Target, a bacterial glyoxalase-like domain-containing protein: MRCSHVLVKVEDLHRAVRDFRDLGFVVHYATAERRARHAHVWFESGPIIEILTTPPGGRFLRRPLDLAFGRGSGARMIRWARSGEGFCDVALLAEDLDRPGVGRRVDWTRTTAGGATTRFSFAYPRHDRVPFLVTPYDPPQHPATITHPNGATALSRVHLDVAPADRAAFDDLVAAGDDIVVHSAASTGVRAIELAGLTRELDRGLLHGAVVLAA

Starting design, a 94-residue minibinder: GEDDEDEDEFEEFDPADAIKALRMLKEWIEFMMDQGSMDEKNVRALVRAIKAVKAELKEDRAEDAEDEEEDDEEEEELIEEIAEFIRIVKKLEN

Folding the sequences together gives this model.
Amino acid sequence: MRCSHVLVKVEDLHRAVRDFRDLGFVVHYATAERRARHAHVWFESGPIIEILTTPPGGRFLRRPLDLAFGRGSGARMIRWARSGEGFCDVALLAEDLDRPGVGRRVDWTRTTAGGATTRFSFAYPRHDRVPFLVTPYDPPQHPATITHPNGATALSRVHLDVAPADRAAFDDLVAAGDDIVVHSAASTGVRAIELAGLTRELDRGLLHGAVVLAA
Amino acid sequence: GEDDEDEDEFEEFDPADAIKALRMLKEWIEFMMDQGSMDEKNVRALVRAIKAVKAELKEDRAEDAEDEEEDDEEEEELIEEIAEFIRIVKKLEN
């Protein structure tokens, strides 16, 4: 259980949320629906799916974003913006973000719809092709119960491709675990996910480039 | 590959590109603020990011100083718009 989030880049957040709901997921917007840039598919425990839309990217933004969110964040966010629909990144759970090659931590407080608050932190490696780091929510935010009409109960595995050029930096951050499957490949990225409990086939046309392997 | 020329600094740009960069930065701040509010240290980092974009605009303008007044006004308006957005987001969080 070392994966925290898998990120799916989409062009239109509201259409993607409707499509994921049509696939039988419960989907929650991160903030007020009109202004939201993120939405989440929660499970009772373990990794979650984050659906996001980004502003336009441009090389001009690299340095300002690095100043704002830590060295390494600019190239990463520009890559999210320039990618087509589909998986664009993965976040790993870490208790300690102070690691060699990892940028400045950014501390966050989120207020939920019920008025409660949670705290968490992100930090981005300077090597922008490897996963980024996030602390557990404190207090925890996974719902005690959630029922997806499609039967999904957990994101059980994340399949990661790792290119030779990225392997050393990847191995410095990622320990092997049951929820992370690593493949050698020509380019680095999220290949696919496995979902436990599915009771129906998912229409690939509604997944916005995300790849779900049959369990 | 050759990727060292973009790593640490903006390329030289015309003023329209600088204004576009400020608008993009504002939108990225909005995107990140969708996750919640940041503590004071991180707010100061955002202010530094805004100032860095503004400083880049001034440097390029000094190199190409003809008829820059209209662009200055638009840039200042955009910077103020970003600052107002940050204040609004902070109020919504508390």

The target site had a helical side, including the nonpolar L61, P64, L65, F69, M77 and W80, bordered by a loop from T53 to F60. Beside it lay strands carrying H38, H40 and V106 to R110. The binder met this surface mainly with its second and third helices and the loop between them.

All structures and binding changes here came from a computational model's assessment of predicted interfaces, and none was measured. Each trial was compared with the baseline, the best design up to that point.

## Trial 1: E7S, F31L, S37G

Binder E7 had no steady contact, F31 lay against target R37, H38, L52 to P55 and W80, and S37 shared a backbone hydrogen bond with target T109. The variant's predicted engagement with the target faded, and the starting design remained the baseline.

The model could not place this variant reliably, so its contacts offered no explanation. Leucine may have covered too little of the phenylalanine's site, or glycine may have loosened the loop.

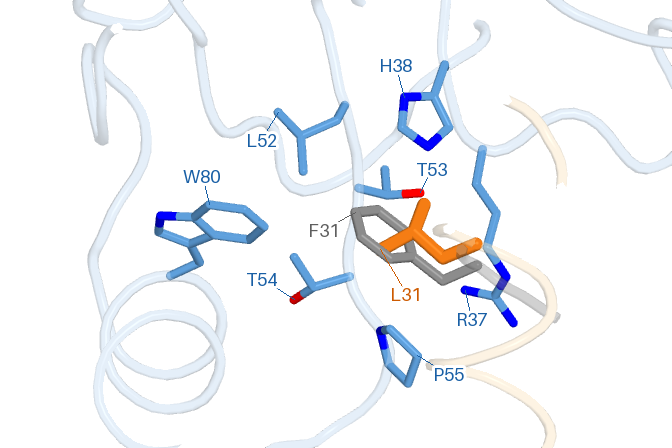
F31L near target H38, L52, P55 and W80, with the old side chain gray, the new one orange and target residues blue. These views use one predicted model apiece and draw its polar contacts as dashes; some don't hold up in repeat predictions, and the text doesn't count them.

## Trial 2: S37T, M38P

In the binder's loop, S37 paired with the backbone of target T109, while M38 touched target F69, V106 and W108. The variant was predicted to gain affinity and became the baseline.

Binder T37 kept the pairing and added a side-chain hydrogen bond to the same backbone. P38 touched only target W108, to which binder G36 now formed a backbone hydrogen bond. Threonine favors extended conformations and proline restricts the chain, so together they may have set the loop against the target strand.

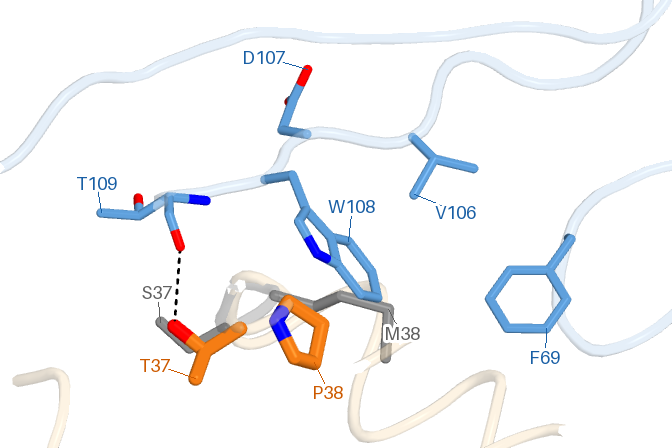
M38P and S37T with target F69 and V106 to T109.

## Trial 3: E9A, A21T, V89L

Binder A21 rested on target F60, whereas E9 and V89 had no steady partners. With these mutations, computed affinity rose greatly, and all three were carried into the new baseline.

Binder T21 reached target L61 as well as F60. Target F60 also gained contact with binder D17 and, faintly, A9, while losing M24. L89 stayed clear of the target. Better coverage of this nonpolar patch was a plausible reason, although no mutation was tested alone.

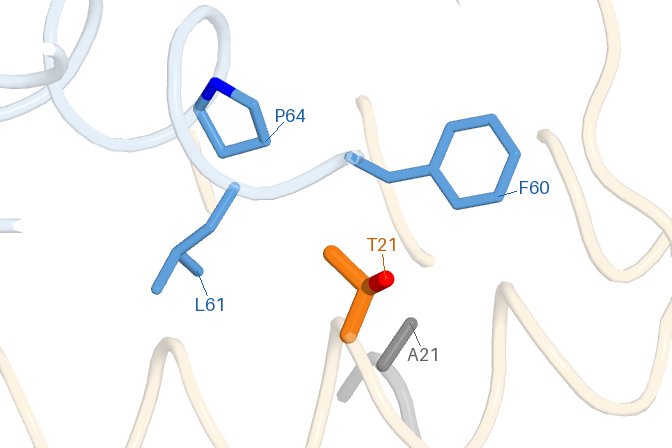
A21T with target F60, L61 and P64.

## Trial 4: W28H, N42A

Binder W28 lay among target T54, P55, L61, L65, M77, W80 and A81 and hydrogen-bonded to the P56 backbone. N42 touched target V106 and hydrogen-bonded to R104 and the D107 backbone. When the binder carried both mutations, its predicted affinity fell sharply, and the baseline stood.

The smaller H28 kept the hydrogen bond but packed only against target P55 and L65. A42 touched target A68 and F69 and gave up asparagine's polar links. Either loss, or their combination, could have been responsible.

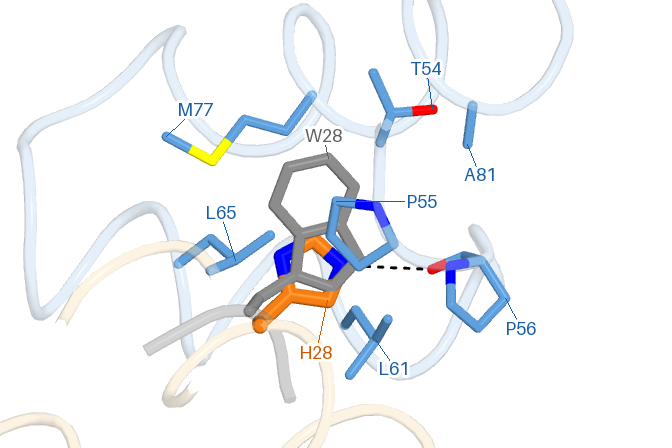
W28H with target P55, P56, L61, L65 and M77.

## Trial 5: M24N, E30L, A45R

Binder M24 touched target L61, E30 had no steady contact, and A45 grazed target L67, A68 and R104. Modelled engagement remained about steady, so the baseline was kept.

N24 touched target P56 and L61, L30 found no partner, and binder E27 gained a salt bridge to target R37. R45 lay against target R104, where charge repulsion may have offset the added contact.

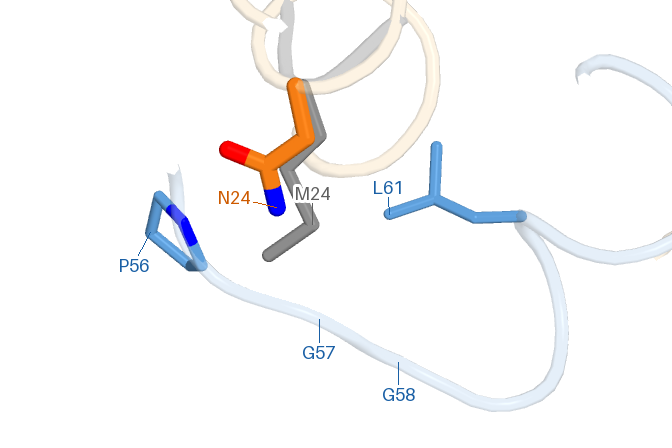
M24N with target P56, G57, G58 and L61.

## Trial 6: E12Q, G36V, V53I

Binder E12 brushed target F60, G36 made its backbone hydrogen bond to target W108, and V53 sat on target P64. The variant was expected to lose much of the baseline's affinity and was set aside.

Q12 had no steady contact, and I53 still met target P64. V36 packed against target W108 and F120, but hydrogen bonds to the target strand disappeared at binder positions 32, 36 and 37. Glycine permits backbone angles that valine resists, so the loop may have been distorted.

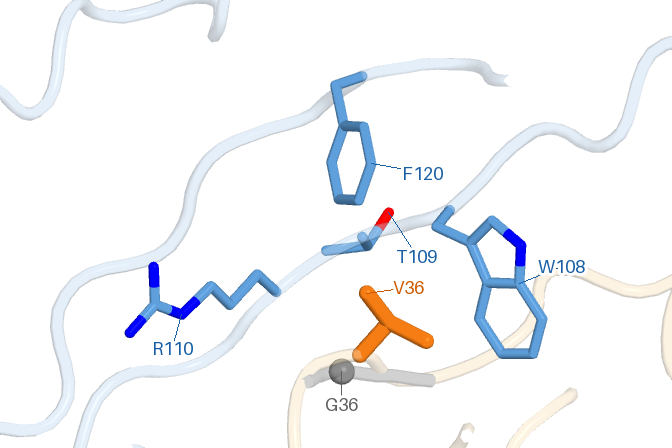
G36V with target W108, T109, R110 and F120.

## Trial 7: M24N, Q35E

Binder M24 lay on target L61, and Q35 hydrogen-bonded to target H38 and H40. With these mutations on the binder, predicted affinity roughly matched that of the baseline, which stayed in place.

N24 again reached target P56. E35 kept the bond to target H40, lost that to H38 and formed a salt bridge with R110, but sat near the negative E50. These gains and costs may have cancelled.

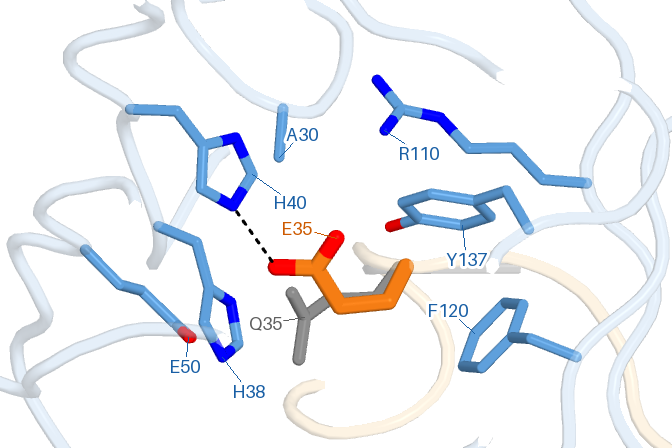
Q35E with target H38, H40, E50 and R110.

## Trial 8: L25F, E27F, Q35I

Binder L25 touched target P64, E27 touched target P55, and Q35 bonded to the target's H38 and H40. Once all three were replaced, computed affinity dropped steeply, and the variant was discarded.

F25 spread onto target L65 and A68, and F27 stayed on P55. I35 reached target W108, F120 and F122 and gained a backbone bond to R110, but could not hydrogen-bond to the histidines. Binder M32, G36 and T37 also lost hydrogen bonds to the strand. The extra nonpolar contact apparently did not make up for the disrupted polar network.

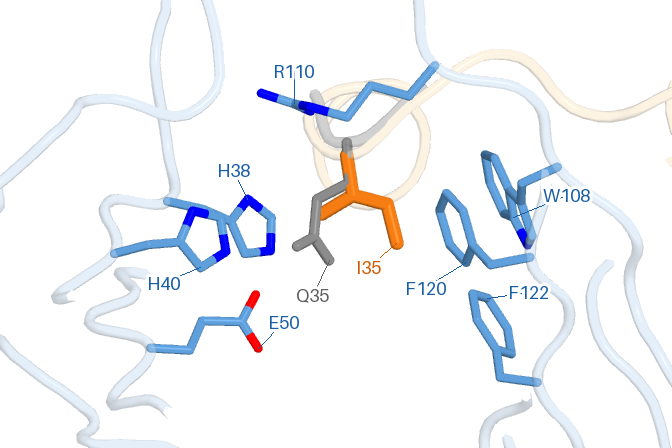
Q35I with target H38, H40, W108, F120 and F122.

## Trial 9: A9L, W28H, T37E

Binder A9 skimmed target F60, W28 occupied its broad nonpolar site, and T37 bonded to target T109 through both backbone and side chain. Predicted engagement was essentially unchanged, and the baseline was retained.

L9 touched target R63, E37 kept only the backbone pairing, and H28 again covered less surface than tryptophan. The contacts did not explain why these losses were tolerated. The result did suggest that W28H alone need not account for the fall in trial 4, drawing suspicion toward N42A.

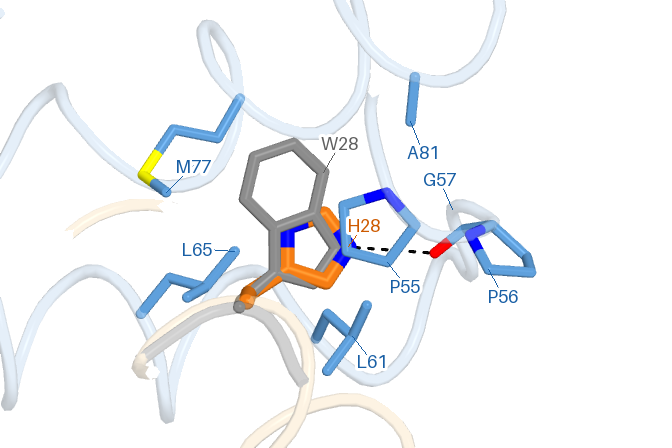
W28H with target P55, P56, L65 and M77.

## Trial 10: Q35E, A45R

Binder Q35 bonded to target H38 and H40, while A45 lightly touched target L67, A68 and R104. The variant was predicted to keep about the same affinity and did not replace the baseline.

E35 held on to target H40, this time without the R110 salt bridge, and R45 again met target R104. Both new residues lay near like charges, which seemed tolerable but brought no evident benefit.

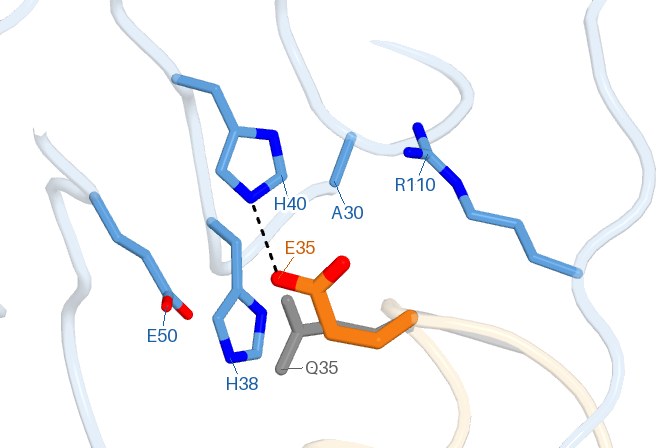
Q35E with target A30, H38, H40, E50 and R110.

## Trial 11: G36M, D39R, A49V

Binder G36 bonded to target W108, D39 paired with the backbone of target D107 despite their like charges, and A49 sat on target L67 and A68. Computed affinity decreased relative to the baseline, which was kept.

R39 preserved the pairing and removed that repulsion, but approached the positive target R119. V49 added contact with target P64. M36 packed on target W108, F120 and F122, while binder positions 32 and 36 lost their bonds to W108. As with valine, a side chain at 36 may have disturbed the loop.

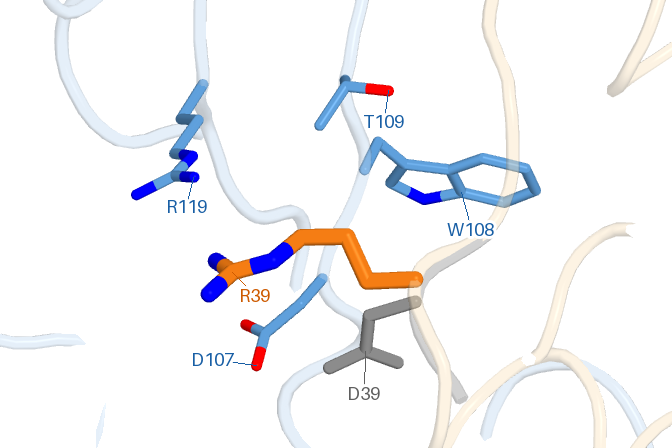
D39R with target D107, W108, T109 and R119.

## Trial 12: F13M, L46S, A49Q

Binder F13 rested on target F60. In the third helix, L46 covered target A68 and F69, and A49 met L67 and A68. With these mutations, expected affinity fell a long way, so the baseline remained.

M13 still touched target F60, but S46 scarcely reached A68 and lost F69, while Q49 lay on P64 and L67. Polar residues probably suited this nonpolar face poorly. Binder M32 and G36 also lost their bonds to target W108, and new salt bridges from binder D3, D6 and E12 did not compensate.

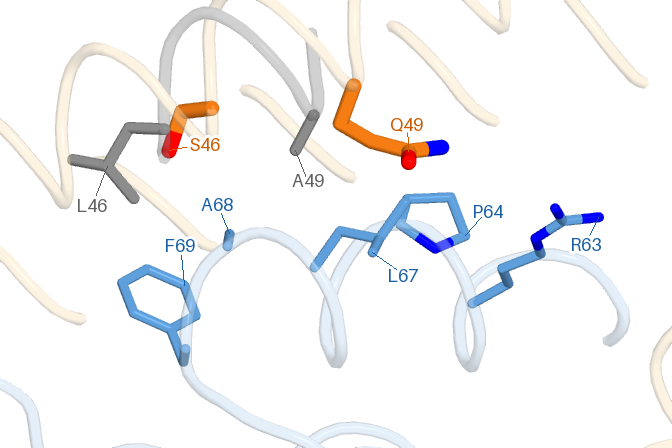
A49Q and L46S with target P64, L67, A68 and F69.

## Trial 13: W28H, I29F

Binder W28 spanned the site from target T54 to A81, and neighboring I29 touched target F69. Modelled engagement weakened, and neither mutation was kept.

H28 retained only target P55 and the bond to the P56 backbone. F29 reached target A68 as well as F69, and the binder's third helix shifted its contacts. Since histidine had been tolerated in trial 9, its cost may have depended on its neighbors, or the bulkier F29 may have been responsible.

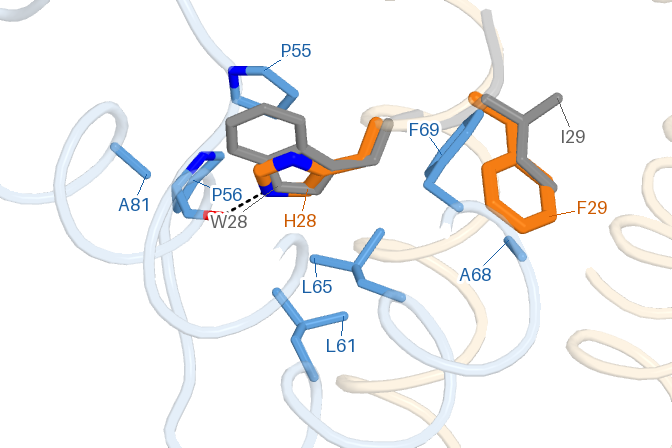
W28H and I29F with target P55, P56, L65, A68 and F69.

## Trial 14: M24K, N42A, A49F

Binder M24 touched target L61, N42 bonded to target R104 and D107, and A49 lay against target L67 and A68. The variant was predicted to lose a great deal of affinity, leaving the baseline unchanged.

K24 moved to target F60, which lost binder F13 and D17, and F49 touched only target P64. A42 again lacked asparagine's hydrogen bonds. Their loss fitted both this result and trial 4, although the added charge and bulk could also have contributed.

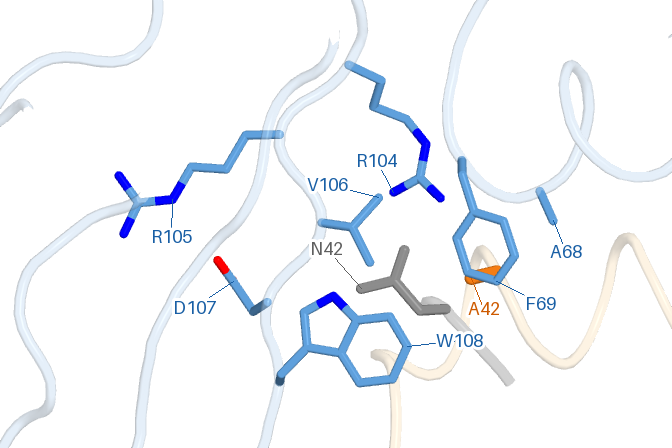
N42A with target A68, F69, R104, V106 and D107.

## Trial 15: W28S, N42Y

Binder W28 supplied broad packing on the target's helical side, and N42 linked to target R104 and D107. When both were replaced, predicted affinity fell sharply, and the baseline held.

No dependable pose emerged, so the reason remained uncertain. Serine would probably have left the tryptophan's site largely empty, and tyrosine may have been too long to reproduce asparagine's bonds.

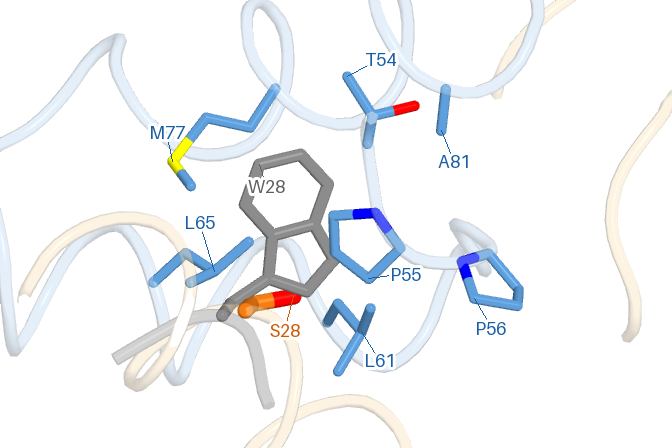
W28S with target T54, P55, P56, L65 and M77.

## What the predictions favored

The best design was that of trial 3, carrying E9A, A21T, S37T, M38P and V89L. It had a confidently modelled interface and far stronger predicted binding than the start.

Final design: GEDDEDEDAFEEFDPADAIKTLRMLKEWIEFMMDQGTPDEKNVRALVRAIKAVKAELKEDRAEDAEDEEEDDEEEEELIEEIAEFIRILKKLEN

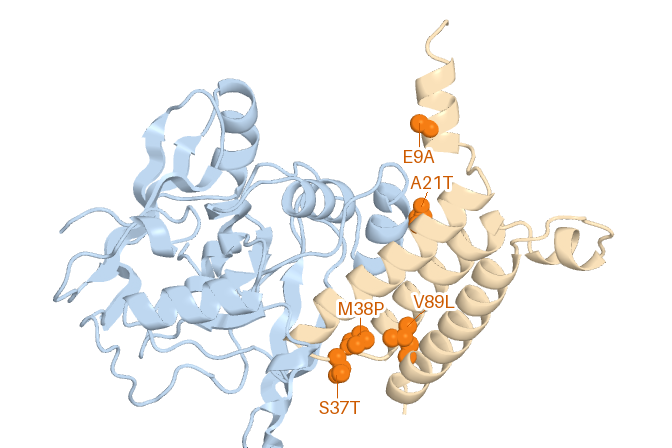
The final complex, with the target pale blue, the binder pale orange and side chains differing from the start as orange spheres.

Because mutations came in groups, preferences at single positions remained inferences. On the target's nonpolar side, the predictions favored large aromatics at binder 28 and 31, although histidine at 28 was tolerated once. They also favored T21 against target F60 and L61, a hydrophobic residue at 46 against A68 and F69, and a small one at 49.

Along the target's strands, they favored hydrogen bonding: glutamine or glutamate at binder 35 for target H40, a G36-T37-P38 loop against W108 and T109, and N42 for R104 and D107. Binder D34, never varied, bonded to target R37 and H38. The changes to avoid were a side chain at 36, loss of asparagine at 42, polar residues at 46 and 49 together, and added nonpolar bulk at the expense of hydrogen bonds to the strands.